Q: Which surface does this minibinder cover on its target, a class I SAM-dependent methyltransferase from Actinomycetes?

Target: MIAQALGEARTVLNVGAGAGSYEPTGREVTAVEPSAVMRAQRPAHLAPAVDATAEQLPFADDSFDAAMTTFSVHQWQDLPAGLAELRRVTRGPVMILTCDPSRVEEFWVR

Starting binder: GMRLYEGEGGTVVIEDDNGIKIILKQNSGPPDPEMLADLLAILRVYYPARAVDRLEPRLRAARTFEEARRALEEFLDEEAAQ

The predicted pose of the binder on its target:
């Protein structure tokens, strides 16, 4: 399901990545999470998340094949700016997943 | 404007002119409140707040995902006719 939506994307940006519970496997994922508490909870086998907000991503234009965010965009301080940043840094699909985290298991097949 | 279509795996997709895709998972019950919060916040980026404010109670009162989908389709059609 998510693998189909990502298609052939090799590099994937995950904004608001939290502890990494929803990150796709088999891709090169760059995670962004501003909460130090959430970053500290990431399992050791996942790369550390970059400390940044959606509104100001520390990447060049067209740095990623695809981008995703998995919930809670309504909590971003400047949603138009965050959407513009996702589009700016991404060459291919930008996907905003609005599913309840308790149901994400059905979308995210590891 | 944004367009609504059926995605893979029983999802509904709303896509803007720049390829940003908002993915909604269908279910048999009422729409998830967190999903609605995200959807409404995003719609306020693309549409006048007054219009989205009129849509919001229709979505929150929906007893099934299908009821919410129809309200959303009507909203998008109405806004496209501007």
């Amino acid at each position: 399901m998510i693998a189909q939506a990502l298609g052939e994307a090799r590099t994937v940006l995950n904004v608001g990545a939290g502890a990494g519970s929803y990150e796709p496997t088999g891709r090169e994922v760059t995670a962004v999470e501003p909460s130090a508490v959430m970053r500290a909870q990431r399992p050791a086998h996942l790369a550390p998340a970059v400390d940044a907000t959606a509104e100001q991503l520390p990447f060049a234009d067209d740095s990623f094949d695809a981008a995703m965010t998995t919930f809670s965009v309504h909590q971003w301080q400047d949603l138009p700016a965050g959407l513009a940043e996702l589009r700016r840094v991404t060459r291919g699909p930008v996907m905003i997943l609005t599913c309840d985290p308790s149901r994400v298991e059905e979308f995210w097949v590891r | 404007g944004m367009r609504l279509y059926e995605g893979e795996g029983g999802t509904v997709v709303i896509e803007d002119d720049n390829g940003i895709k908002i993915i909604l998972k269908q279910n048999s019950g009422p729409p998830d409140p967190e999903m609605l919060a995200d959807l409404l916040a995003i719609l306020r980026v693309y549409y006048p707040a007054r219009a989205v404010d009129r849509l919001e109670p229709r979505l929150r009162a929906a007893r099934t995902f299908e009821e919410a989908r129809r309200a959303l389709e009507e909203f998008l059609d109405e806004e496209a006719a501007q």

A: It covers the target strand from V94 to T98 and a neighboring patch that includes V73, H74, L79 and L83. The binder's third strand pairs with that strand through backbone hydrogen bonds, while its first helix lies across the patch. All structures and binding outcomes here come from computation rather than measurement.

Q: The first mutant combines N18F, I20R, K25Y and D38E. How does it fare?

A: Predicted binding is much weaker, with no reliable binding arrangement. In the parent, binder D38 hydrogen-bonds to the target's H74 and the backbone of S72 through H74, while binder I20 touches target R87, V94 and I96. A longer acid might overshoot, and arginine might repel R87, but no swap is isolated.

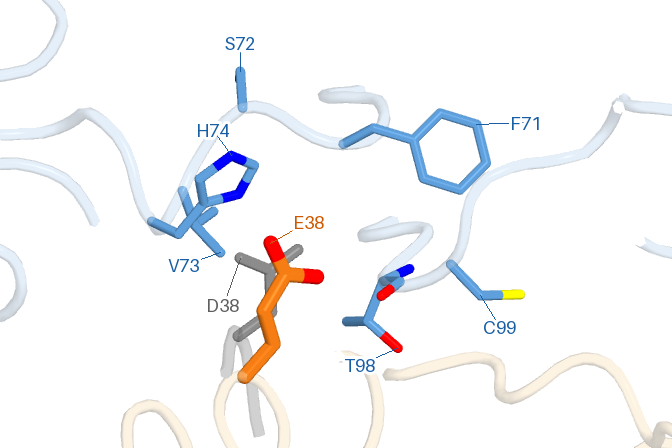
The D38E site beside target S72, V73 and H74, with the old side chain gray, the new one orange and target residues blue. Each close-up shows one of several predicted models, with close polar atoms joined by dashes; the text counts only contacts that most of the models share.

Q: What about M35V, in the first helix?

A: Predicted affinity is essentially unchanged. Methionine rests against target T98; valine keeps that contact, hydrogen-bonds to it through the backbone and reaches C99. Binder I23 loses a hydrogen bond to T98, so gains and losses may cancel.

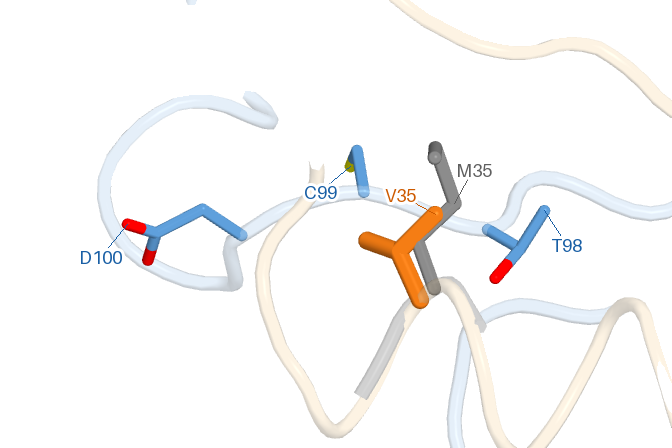
M35V beside target T98, C99 and D100.

Q: And E8R, I20W, N27D and V45Y together?

A: This mutant underperforms in silico. Binder R8 hydrogen-bonds to target Q4, W20 adds target L83, and D27 forms a salt bridge with target R103. However, the binder shifts, Y45 lacks valine's contact with target L79, and binder K25 loses target E106 and F107. The larger rings may fit poorly, though that is an inference.

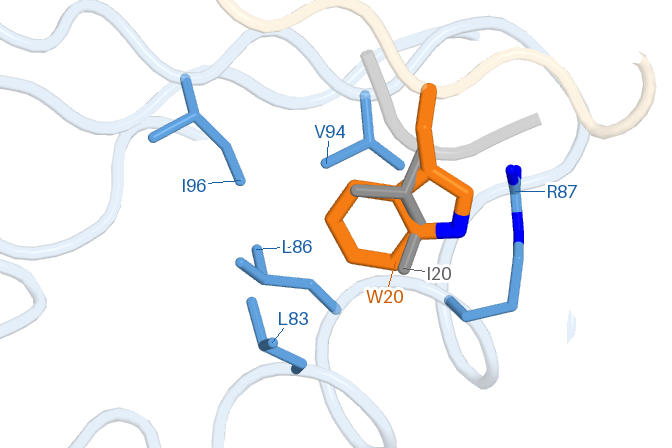
I20W among target L83, R87, V94 and I96.

Q: What does K21Y do in the third strand?

A: Predicted affinity rises, and this mutant becomes the parent. Tyrosine retains lysine's backbone hydrogen bonds with target V94 and I96 and adds contact with I2, P93 and M95. Covering these nonpolar residues may help, as may a new backbone pairing between binder G19 and target V94. Binder K25 loses its salt bridge with target E106.

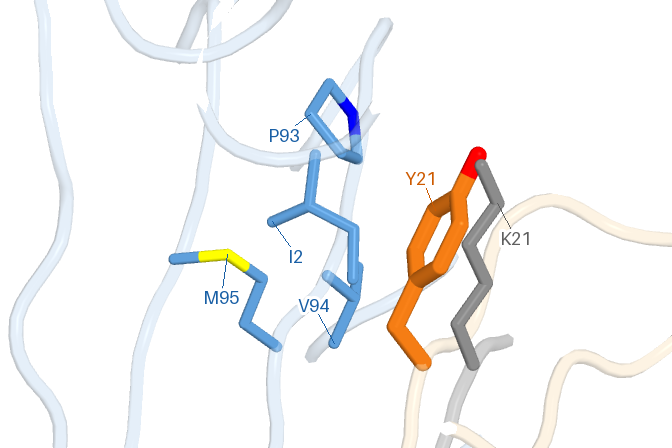
K21Y beside target I2, P93, V94 and M95.

Q: How do E8D, I23L, L24A and K25M fare?

A: They are strongly disfavored by the calculation. The binder moves, position 8 loses the parent's salt bridge with target R110, and position 25 trades target C99 for V104. Binder 23 and 24 disengage, including the backbone pairing of 23 with target I96 and T98. Losing that pairing plausibly matters, whichever swap causes it.

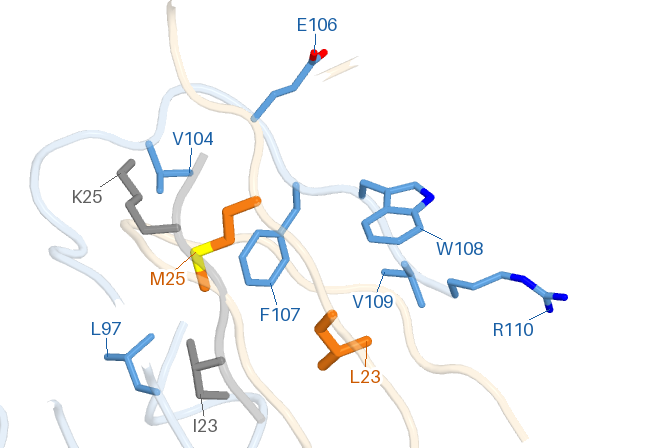
I23L and K25M near target L97, V104 and F107, with the old binder laid onto the new pose.

Q: What about K25P, in the loop after the third strand?

A: Predicted binding stays about the same. Both residues touch target C99, suggesting that lysine's charge contributes little in this parent.

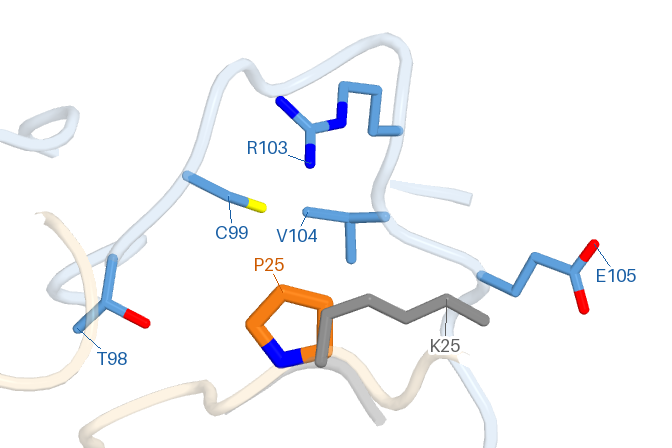
K25P near target T98, C99 and R103.

Q: And I23V, within that strand?

A: The calculation has no real preference. Valine preserves the backbone pairing with target I96 and T98, still touches L97, and adds F107. Like isoleucine, it branches close to the backbone, which generally suits strands. The parent keeps I23.

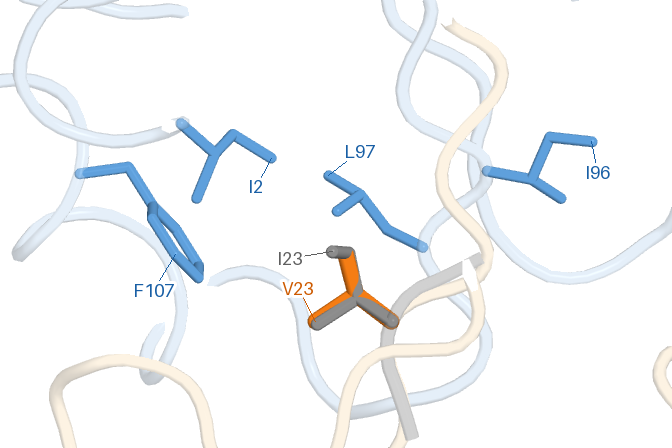
I23V beside target I96, L97 and F107.

Q: What happens with E8L, G9M, K25R and I42V?

A: Predicted affinity holds roughly steady. Binder L8 touches target Q4 in place of the R110 salt bridge, and M9 reaches target E106. Binder R25 keeps target C99 but approaches the similarly charged R103, while the smaller V42 keeps target I96 and loses V73. These effects may offset one another.

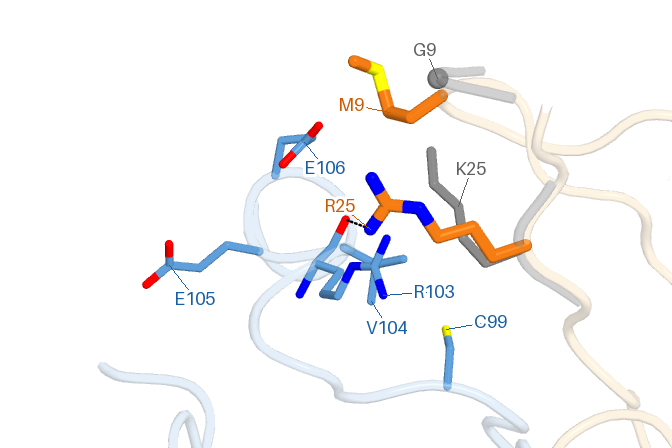
K25R and G9M near target C99, R103 and E106.

Q: How about Y21Q, I22L, L24M and K25P?

A: Predicted binding is stronger, and all four swaps pass into the new parent. Binder Q21 gives up the ring's contacts but keeps the backbone pairing. Binder L22 settles against target I96 and T98, which isoleucine only grazed, while M24 eases away from T98. Binder P25 now meets target F107 and W108 as well as C99, and binder I20 gains target L83 and R87.

Better nonpolar packing along the strand may outweigh the lost tyrosine contacts. No single swap earns the credit, and K25P alone makes little difference.

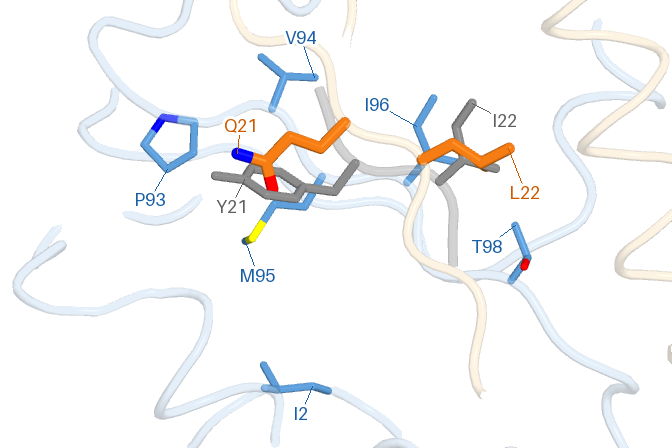
Y21Q and I22L along target V94, M95, I96 and T98.

Q: What follows from I20E, I23R, P25I and D38S?

A: Predicted affinity falls sharply, and the model cannot place the binder with confidence. Charges replace binder I20 and I23, which sit against largely nonpolar target residues, including L83, V94, M95 and L97. Serine also lacks the reach and charge that aspartate offers the target's S72 to H74 backbone. Any of these changes could contribute.

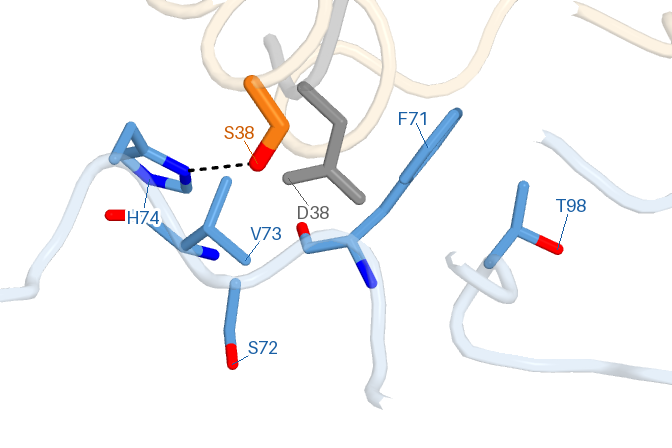
The D38S site beside target S72, V73 and H74.

Q: What does N27W do in the loop?

A: It leaves predicted affinity about level. Asparagine only brushes target R103 and F107, whereas tryptophan lies against both and C99. The contacts do not explain why this brings no gain.

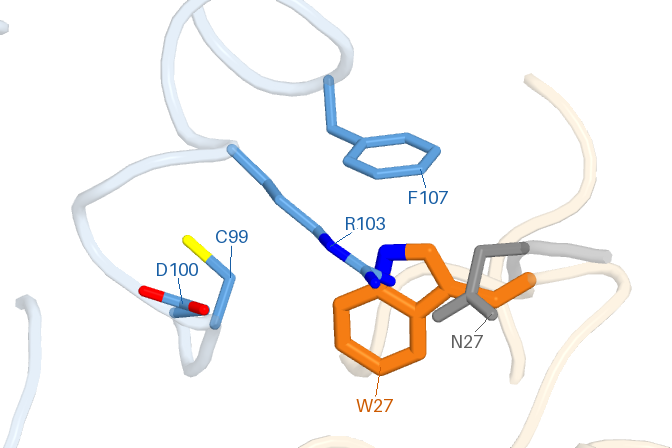
N27W beside target C99, R103 and F107.

Q: And L22M, M24E, D38N and I42L?

A: The mutant underperforms badly in silico, with no dependable pose. Asparagine removes the charge at binder 38 and replaces an oxygen acceptor with a donor, which may suit the target backbone poorly. Binder 22 and 42 also change shape where both meet target I96, so the cause remains unresolved.

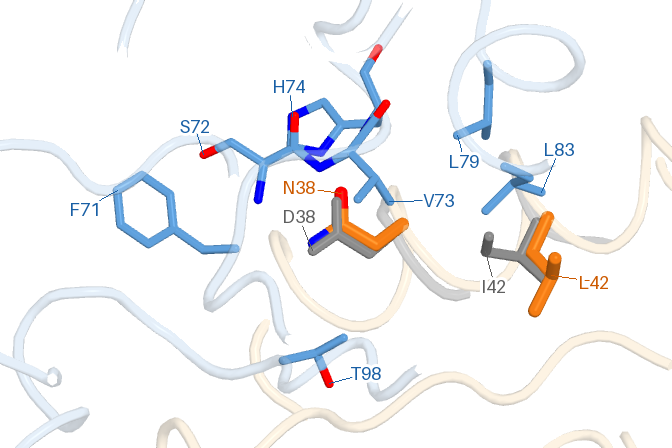
D38N and I42L near target S72, V73, H74 and L83, with the mutant laid onto the parent's pose.

Q: What about M24A, Q26M, D32E and A41D?

A: Predicted binding is far weaker. Binder D32 has a salt bridge with target R103 and a hydrogen bond to the D100 backbone; glutamate loses both and only skims F71. Binder 41 loses target H74, and binder L22 loses target I96 and T98. Positions 24 and 26 have little contact to lose. The longer acid at 32 or new charge at 41 may be responsible, but neither is tested alone.

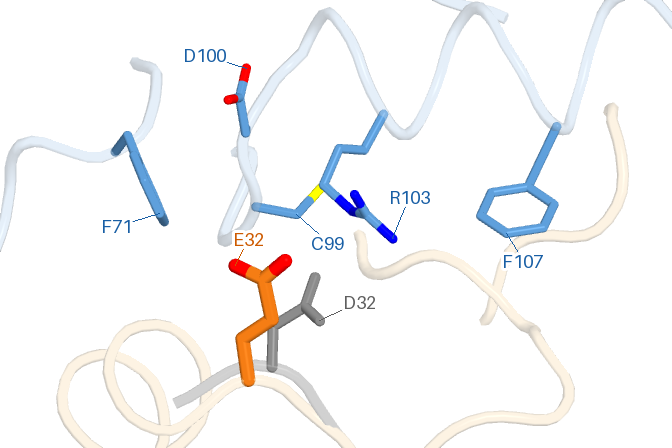
D32E near target F71, D100 and R103.

Q: How does A37L fare in the first helix?

A: Predicted affinity hardly moves. Both side chains touch target H74, so leucine's bulk finds no new partner, and binder T11 loses contact with target W108.

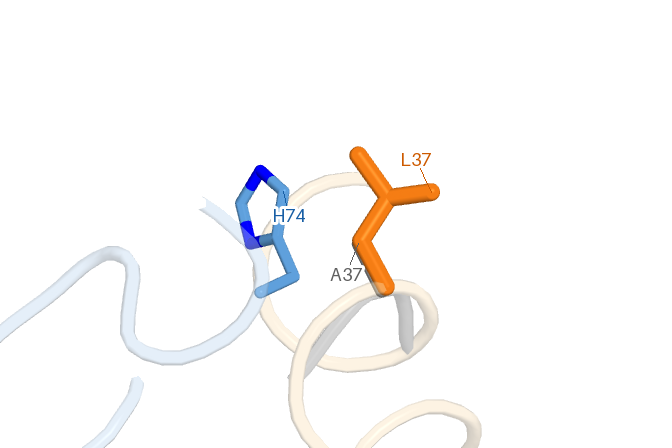
A37L beside target H74.

Q: And Q21R, in the third strand?

A: It is neither favored nor disfavored by the calculation. Both residues engage target V94 and I96 through the backbone, which probably explains the tolerance.

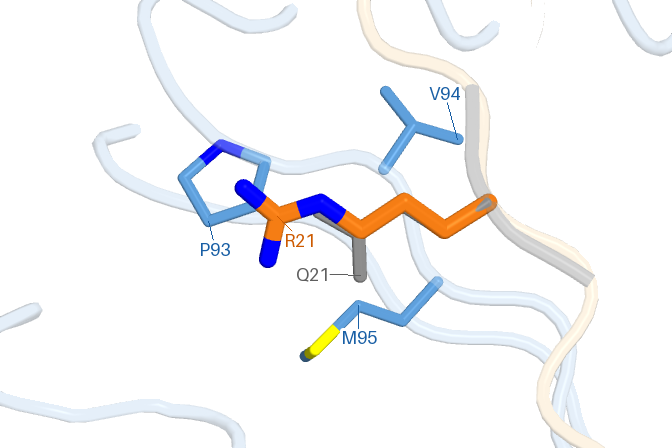
Q21R beside target P93, V94 and M95.

Q: What happens with I20V, Q21Y, L22A and I23F?

A: Predicted affinity decreases steeply. The binder shifts and its strand pairing disappears: V20 and Y21 merely graze target R110, A22 has no stable partner, and F23 moves to target F107, W108 and V109. Tyrosine at 21 is favored in an earlier parent, so the smaller side chains at 20 and 22 or the bulkier one at 23 seem likelier causes.

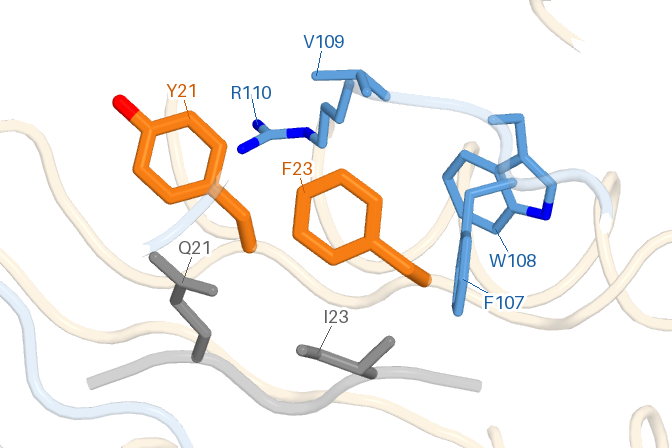
I23F and Q21Y near target F107, W108 and R110, with the old binder laid onto the new pose.

Q: Which design comes out best overall?

A: The mutant carrying K21Q, I22L, L24M and K25P relative to the start. Its predicted binding is stronger than the starting binder's, and its interface is modelled with confidence.

Its sequence is: GMRLYEGEGGTVVIEDDNGIQLIMPQNSGPPDPEMLADLLAILRVYYPARAVDRLEPRLRAARTFEEARRALEEFLDEEAAQ

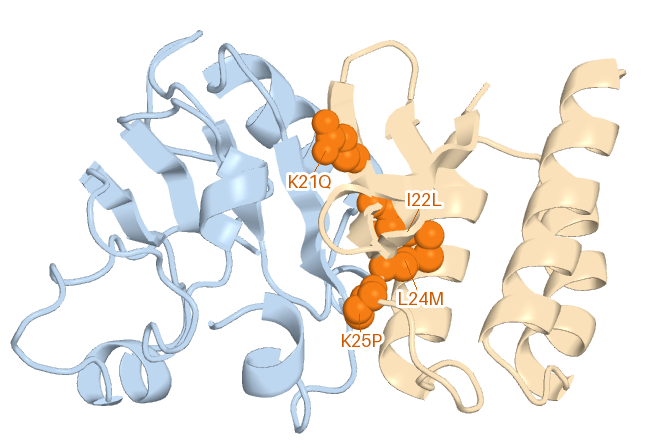
The final complex, with the target pale blue, the binder pale orange and side chains that differ from the start as orange spheres.

Q: What does this target want from a binder?

A: The predictions favor a strand whose positions 21 and 23 pair with the backbone of target V94, I96 and T98. Position 21 accepts varied side chains. Around it, they favor medium-sized nonpolar residues: isoleucine at 20, leucine at 22, and isoleucine or valine at 23. Proline at 25 fits against target C99, F107 and W108.

On the binder's helix, the favored design keeps aspartate at 38 for the target's S72 to H74 backbone, alanine at 41 against H74, and I42 and V45 over the nonpolar patch around target L79 and L83. Binder D32 supplies a salt bridge to target R103.

The calculations argue against charges at binder 20, 23 or 41, large rings at 20, 23 or 45, and replacing D32 or D38, although all that evidence comes from combined swaps. Extra bulk at 27 or 37 brings no predicted benefit.